# A minibinder for a Micromonospora VOC domain-containing protein

Target sequence: MTISNAVTWFEIGTERPDEAQRFYGDLFGWRFTEEGTGETSYRTTEGAGAGIGGAIRGTAGTGPNYAIFYVQVTDVAETCRRAEAAGGKVVVPVKTNPNGLTLAHLLDPAGNHVGVFAPPPAGA

Starting binder sequence: MTKDEFRARFEAFIRELRARFPGPDDRQVRRFRRAFERVLAGDPTDRSFIALAFYASNFWDAMERLNR

Co-folded model of the target and the binder:
Amino acid sequence: MTISNAVTWFEIGTERPDEAQRFYGDLFGWRFTEEGTGETSYRTTEGAGAGIGGAIRGTAGTGPNYAIFYVQVTDVAETCRRAEAAGGKVVVPVKTNPNGLTLAHLLDPAGNHVGVFAPPPAGA
Amino acid sequence: MTKDEFRARFEAFIRELRARFPGPDDRQVRRFRRAFERVLAGDPTDRSFIALAFYASNFWDAMERLNR
């Protein structure tokens, strides 16, 4: 099912998440589940149900708005090293959160914003 | 991932969260717990696991901001 180097998640970072939810909901029929409230809110969606899923993340007015995909990789740190060697730039450093998710954000050589992640490892 | 492994991972996350942010507001932690219980009850898929992992990552970052 899941293959390394596939796009398997997307994220819309925005200072106006209520407006974004209305926009994508009205335009494409996406339905959202609001996980948490206030500062912990992360609004997830299955899109129209046939593609990948993703989320709207409120940026609280810090940093630029973005709409990125995440490439699922086996090793985020290695991917970041290879990206920099190939002319890209790491703009959100590699971080593994306590749930085991590892992620980073990159710019390609032309400055396009892309995410990479590795899901928490499956148990044996 | 088995359901037992899924539960164990997110219970460990909750323990780390409470140890790191020993605040009085358990409401946000209870809401997060309800989210993973909902996924667990609904027969988790790779997509649902990915969604909850990103929510957990965002939740941790938010708790860091709130407890500066």
């Amino acid at each position: 099912m899941t293959i390394s180097n596939a796009v398997t998640w997307f994220e819309i970072g925005t200072e106006r998440p209520d407006e974004a939810q209305r926009f994508y909901g009205d335009l494409f029929g996406w339905r959202f589940t609001e996980e948490g409230t206030g500062e912990t809110s992360y609004r997830t969606t299955e899109g129209a149900g046939a593609g990948i899923g993703g989320a709207i993340r409120g940026t609280a007015g810090t940093g630029p708005n973005y709409a990125i995909f995440y490439v699922q990789v086996t090793d985020v740190a290695e991917t970041c090293r290879r990206a920099e060697a190939a002319g890209g730039k790491v703009v959100v450093p590699v971080k593994t959160n306590p749930n085991g998710l590892t992620l980073a954000h990159l710019l390609d050589p032309a400055g396009n914003h892309v995410g990479v992640f590795a899901p928490p490892p499956a148990g044996a | 991932m088995t359901k037992d492994e899924f539960r164990a991972r997110f219970e460990a996350f909750i323990r780390e969260l409470r140890a790191r942010f020993p605040g009085p507001d358990d409401r946000q932690v209870r809401r997060f717990r309800r989210a993973f219980e909902r996924v667990l009850a609904g027969d988790p898929t790779d997509r649902s696991f990915i969604a909850l992992a990103f929510y957990a990552s965002n939740f941790w970052d938010a708790m860091e901001r709130l407890n500066r």

All structures and outcomes here are model predictions, and none has been checked by experiment.

## Helix 3 and the target's aromatic patch

Problem: Trial 1 applies E5L, R47D, I50Y and F59W. Is predicted binding an improvement or a regression over the incumbent, the best design so far?

Solution: A large regression, with no reliable placement on the target. In the starting binder, Arg47 forms a salt bridge with target Glu46, and Ile50 rests against target Trp9 and Phe117. Aspartate could repel that glutamate and tyrosine could crowd those rings, though neither edit is tested alone.

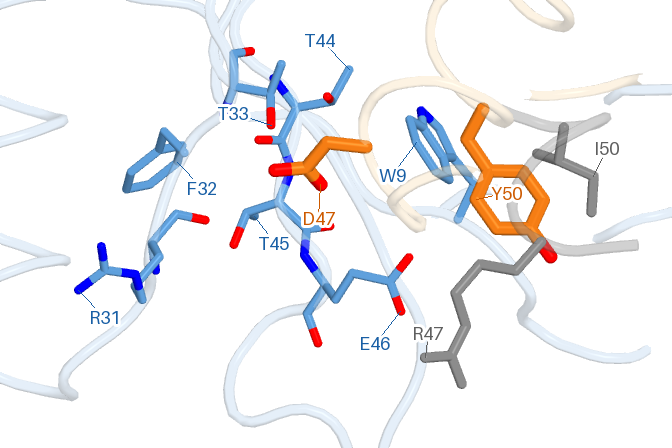
R47D and I50Y near target Trp9 and Glu46, overlaid on the earlier pose, with old side chains gray, new ones orange and target residues blue. The close-ups each come from a single predicted structure, whose polar contacts are dashed; some don't hold up in repeat predictions, and the text doesn't count them.

Problem: Would trial 2, with R9K, F54T, S57R and L66N, be expected to raise or lower binding?

Solution: Lower it sharply, most likely; the model finds no convincing complex. Binder Phe54 nestles among target Trp9, Tyr42, Tyr70, Leu101 and Phe117, a largely aromatic patch that small, polar threonine probably cannot fill. Arginine also replaces binder Ser57, which hydrogen-bonds to target Asn97.

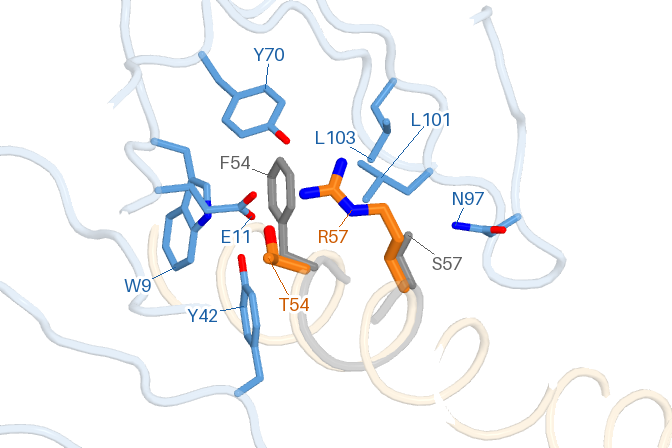
F54T and S57R, overlaid on the earlier pose, near target Trp9, Tyr42 and Asn97.

Problem: True or false: trial 3, with F54A, R65K and L66H, is predicted to favor binding.

Solution: False; it should strongly disfavor binding, and the pose is uncertain. Lysine keeps the charge that binder Arg65 offers target Glu39, whereas alanine removes the whole ring of binder Phe54. Lost hydrophobic packing is the likelier cause.

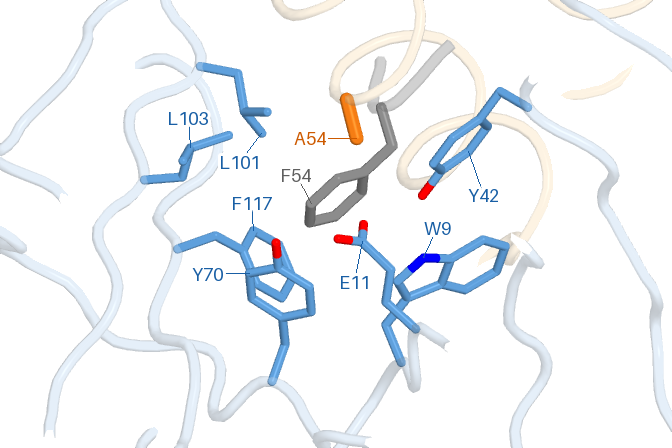
F54A among target Trp9, Tyr42, Tyr70 and Phe117.

Problem: Would E5D, D46S, A53Q and F54I in trial 4 hurt how the modelled binder sticks?

Solution: Yes, they are predicted to hurt, again without a dependable pose. Binder Glu5 and Asp46 only graze the target, so suspicion falls on the other edits. Glutamine adds polar bulk where binder Ala53 meets target Leu101 and Pro120. Isoleucine is hydrophobic, but may fit the aromatic patch less well than a flat ring.

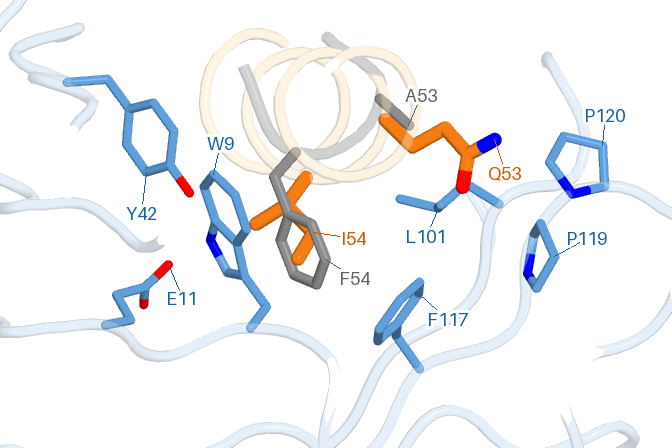
F54I and A53Q near target Trp9, Tyr42, Leu101 and Pro120.

## The polar side of the interface

Problem: Are R31T, S57N and L66Y in trial 5 a predicted improvement or regression?

Solution: Neither; the variant performs on par, and the incumbent stays. Binder Asn57 keeps serine's hydrogen bond to target Asn97 and reaches target Leu101, which binder Ala53 now leaves. Binder Thr31 settles against target Gly36, while Tyr66 loosens the contact with target Glu39. These small gains and losses may cancel.

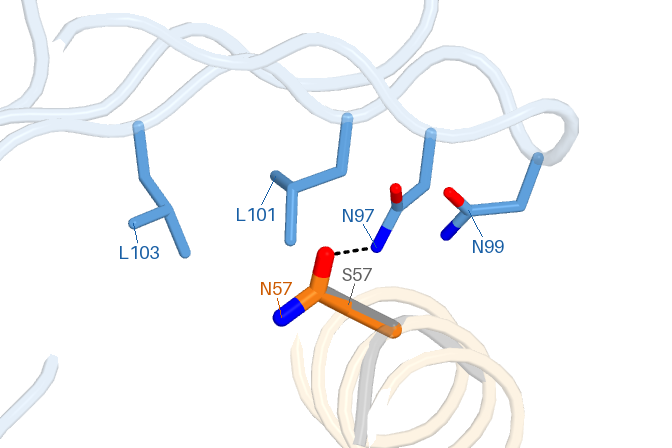
S57N beside target Asn97 and Leu101.

Problem: Should trial 6, with E16R, R38A and A62R, raise or lower predicted binding?

Solution: Neither; binding would likely be about the same, so the edits are dropped. Binder Arg16 and Arg62 trade packing for hydrogen bonds, to the target's Pro98 backbone and Thr40 respectively. Removing binder Arg38 costs a salt bridge with target Glu35, which is apparently dispensable or compensated.

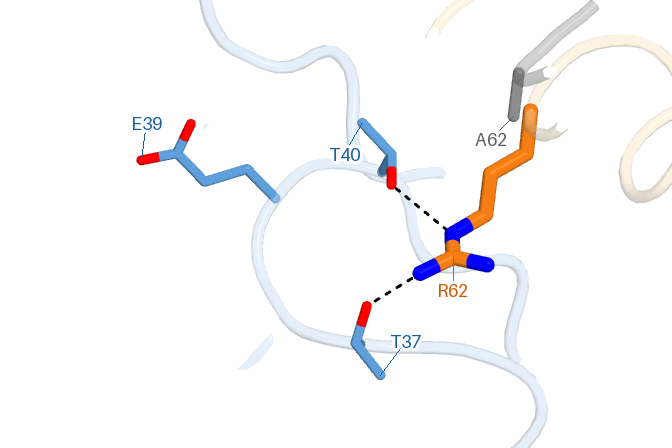
A62R near target Glu39 and Thr40.

Problem: True or false: the model expects M1N, A56I, N58S and E64K in trial 7 to favor binding.

Solution: False; they should disfavor it. Binder Ser58 still touches target Tyr42 and Arg57 but loses asparagine's hydrogen bond to the target's Ser41 backbone, perhaps because it is shorter. Reversing the charge of binder Glu64 breaks its salt bridge with target Lys95. Binder Ile56 meets target Asn99 just as alanine does, gaining no new partner.

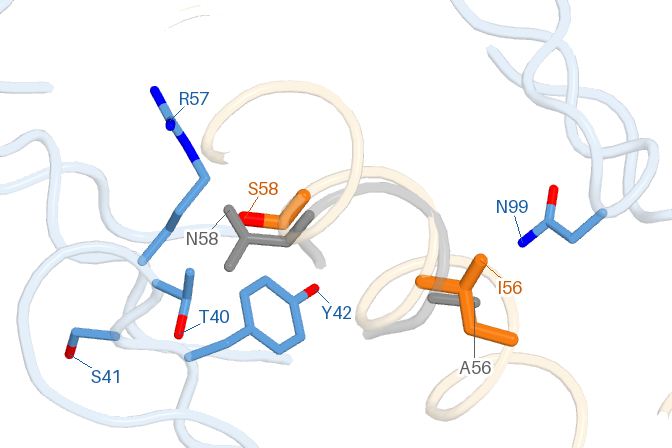
N58S and A56I near target Ser41, Tyr42, Arg57 and Asn99.

Problem: Would trial 8, with S57D, N58H and L66R, hurt predicted binding?

Solution: No, it should help, and this variant becomes the incumbent. Binder Asp57 keeps the hydrogen bond to target Asn97 and takes over from binder Glu64 in pairing with target Lys95. Binder His58 retains the bond to the target's Ser41 backbone and adds others to target Arg57 and the Gly58 backbone. Binder Arg66 forms a salt bridge with target Glu39, where leucine only packs. Complementary charges and a ring able to hydrogen-bond plausibly share the credit.

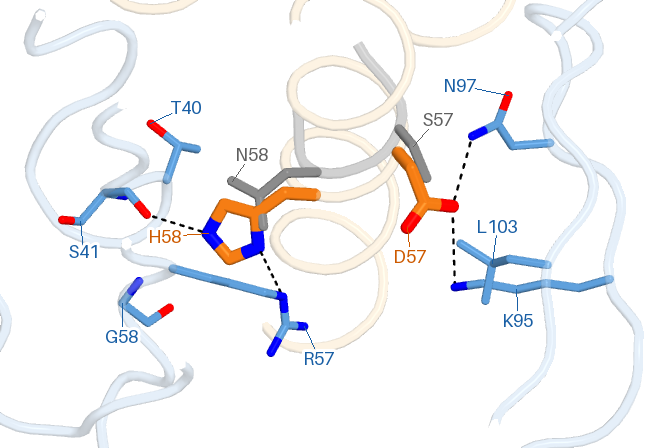
N58H and S57D with target Ser41, Arg57, Lys95 and Asn97.

## The binder's helices and the target's loops

Problem: In modelled binding, is trial 9, with F13I, Q28E, Y55R and A56P, an improvement or a regression over the incumbent?

Solution: A large regression, and no trustworthy pose emerges. Binder Tyr55 lies against target Glu35, Gly36 and Tyr42, a fit that flexible arginine may not reproduce. Proline lacks the backbone hydrogen a helix needs, so at binder position 56 it could distort helix 3.

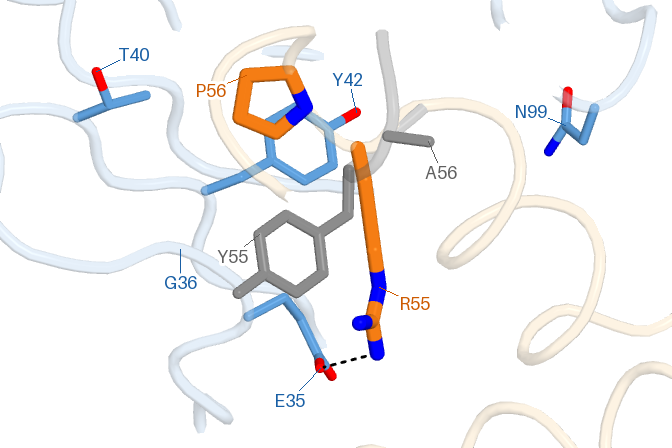
Y55R and A56P near target Glu35, Tyr42 and Asn99.

Problem: Would Q28E, A56G, F59L and A62V in trial 10 be expected to raise or lower binding?

Solution: Raise it, most likely, and these edits are carried into a new incumbent. Binder Glu28 moves into firmer contact with target Thr40, Leu59 keeps phenylalanine's contact there, and Val62 spans target Glu39 and Thr40. Binder Gly56 only brushes the target, while binder Arg9 gains packing against target Pro120 and Pro121. The helices may seat more snugly, but no single edit can be credited. The return of Q28E suggests that it alone does not explain trial 9.

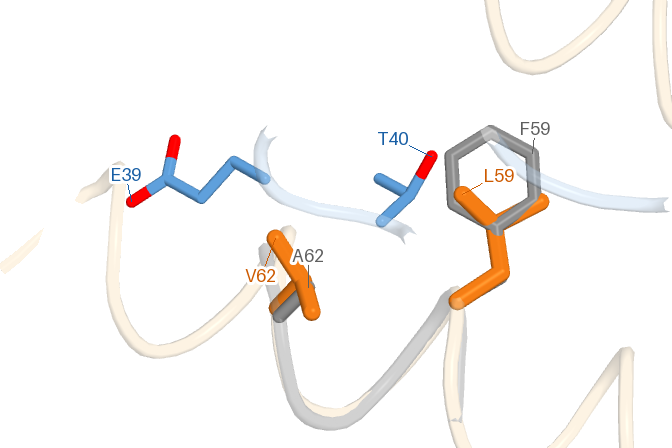
A62V and F59L beside target Glu39 and Thr40.

Problem: True or false: R31M, A35I, I50L and G56Y in trial 11 are predicted to favor binding.

Solution: False; they should disfavor it greatly. Binder Arg31 hydrogen-bonds to the backbone of target Glu34 and Glu35, which methionine's side chain cannot do, and Met31 lies against target Gly36 and Thr37 instead. Binder Ile35 and Tyr56 add packing and Leu50 keeps isoleucine's partners, but binder Phe10, Glu28 and Phe49 lose contacts. The added bulk may shift the fit.

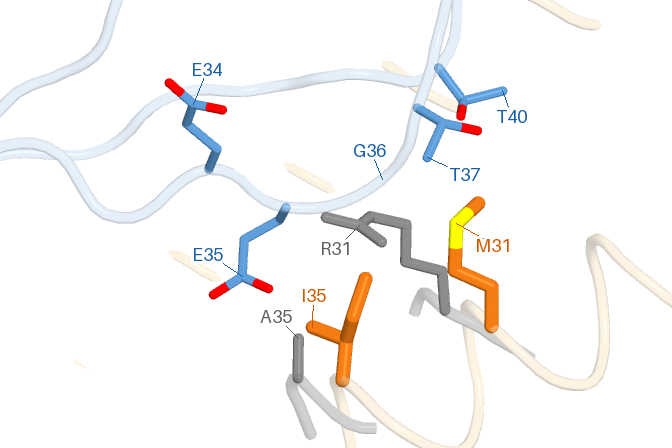
R31M and A35I along target Glu34, Glu35, Gly36 and Thr37.

Problem: Would R9E, E28A, R31K and F49Y in trial 12 hurt the binder's predicted grip?

Solution: Yes, they are expected to hurt. Binder Arg9 hydrogen-bonds to the backbone of target Asn99 and Pro121, whereas glutamate, which cannot donate such bonds, hardly reaches the target. Binder Lys31 keeps arginine's charge but loses its backbone bonds, suggesting that charge alone is insufficient. Binder Ala28 slips away from target Thr40, while Tyr49 stays on target Pro120.

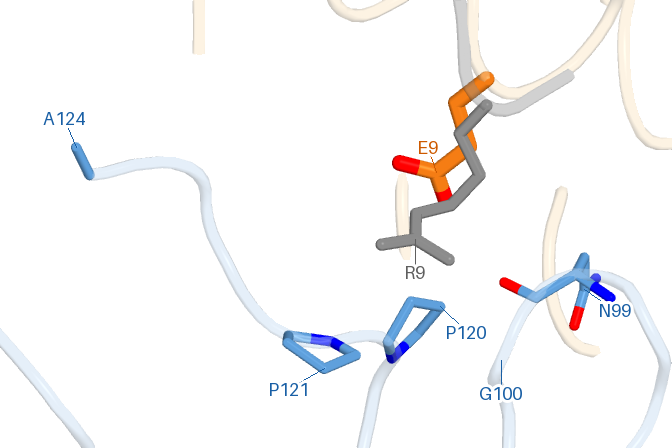
R9E near target Asn99, Pro120 and Pro121.

## Helix 3 near target Trp9 and Leu101

Problem: Is trial 13, with F13G, A51R and A53L, a predicted improvement or regression?

Solution: A large regression. Glycine gives up most of binder Phe13's contact with target Pro98 and Asn99 and may weaken helix 1. Binder Arg51 reaches target Thr44 and Leu53 reaches target Pro119, but position 53 loses its backbone hydrogen bond to target Asn99. Larger side chains may prop apart surfaces that alanine lets close.

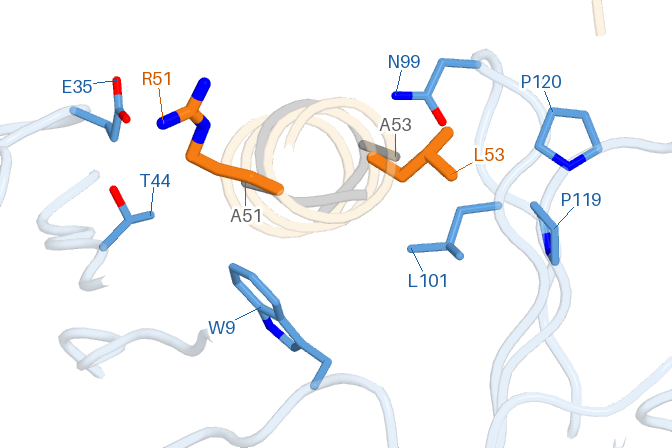
A53L and A51R near target Trp9, Thr44, Asn99 and Pro119.

Problem: Are F10G, I50Y and V62L in trial 14 expected to raise or lower binding?

Solution: Lower it substantially, most likely. Binder Tyr50 keeps target Trp9 and Phe117 as partners and even adds a hydrogen bond to target Gln72. However, binder Gly10 loses target Asn99, Leu62 loses target Glu39, and binder Arg31 loses its backbone bonds. Removing a ring from helix 1 could also loosen the fold, so tyrosine's own effect is unclear.

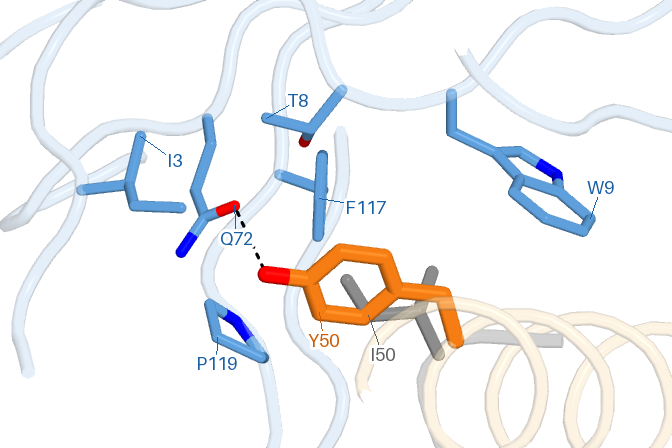
I50Y beside target Trp9, Gln72, Phe117 and Pro119.

Problem: True or false: trial 15, with E28D, A53R, L59F and R66S, should favor binding in the model.

Solution: False; it should strongly disfavor binding, and the binder cannot be placed with confidence. Arginine at binder position 53 puts a long, charged side chain where alanine fits against target Leu101 and Pro120, probably crowding them. Serine cannot replace binder Arg66's salt bridge with target Glu39.

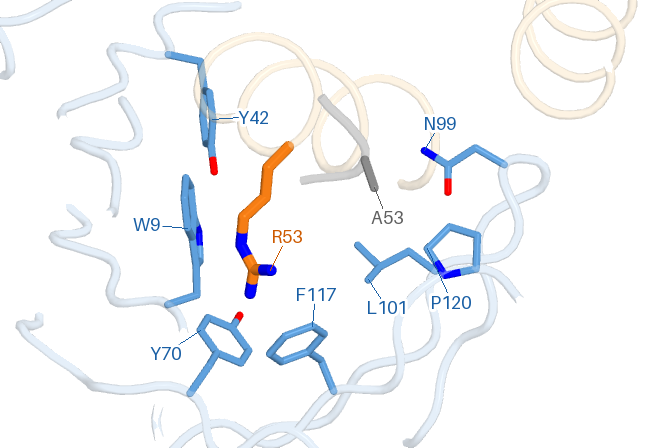
A53R, overlaid on the earlier pose, near target Asn99, Leu101 and Pro120.

Problem: Would R9N, A53S, Y55H and R66I in trial 16 hurt predicted binding?

Solution: Yes, considerably, according to the model. Binder Ser53 preserves alanine's contacts, so the cause more likely lies elsewhere. Binder Asn9 loses arginine's backbone bonds, the smaller His55 keeps target Tyr42 but loses target Glu35 and Gly36, and uncharged Ile66 lets go of target Glu39.

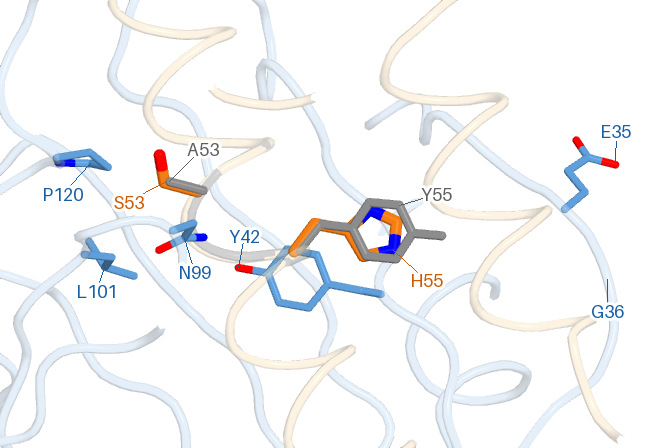
A53S and Y55H near target Glu35, Tyr42, Asn99 and Leu101.

## What this target wants from a binder

The best design comes from trial 10 and carries Q28E, A56G, S57D, N58H, F59L, A62V and L66R. It is predicted to bind far better than the start, with a confidently modelled interface.

Final binder sequence: MTKDEFRARFEAFIRELRARFPGPDDREVRRFRRAFERVLAGDPTDRSFIALAFYGDHLWDVMERRNR

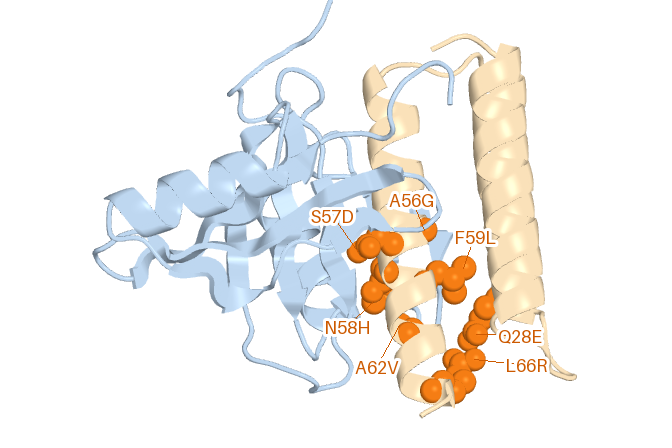
The final complex, with the target pale blue, the binder pale orange and side chains that differ from the start as orange spheres.

The predictions favor a hydrophobic center on binder helix 3: Phe54 in the target's aromatic patch, Ile50 against target Trp9 and Phe117, Tyr55 over target Tyr42, and small alanines at positions 51 and 53. Moderate aliphatic side chains at binder positions 59 and 62 appear to suit target Thr40.

Around that center, they favor matched polar groups: binder Asp57 and Asp61 facing target Lys95, His58 beside target Ser41 and Arg57, Arg47 facing target Glu46, and Arg66 facing target Glu39. Binder Arg9 and Arg31 supply hydrogen bonds to the target's backbone, while binder Phe10 and Phe13 cover the loop around target Asn99.

Although every edit is tested alongside others, the predictions argue against removing the binder's Phe54 ring, adding bulk at position 53, replacing Arg9 or Arg31, putting proline in helix 3, or trading helix 1's phenylalanines for glycine.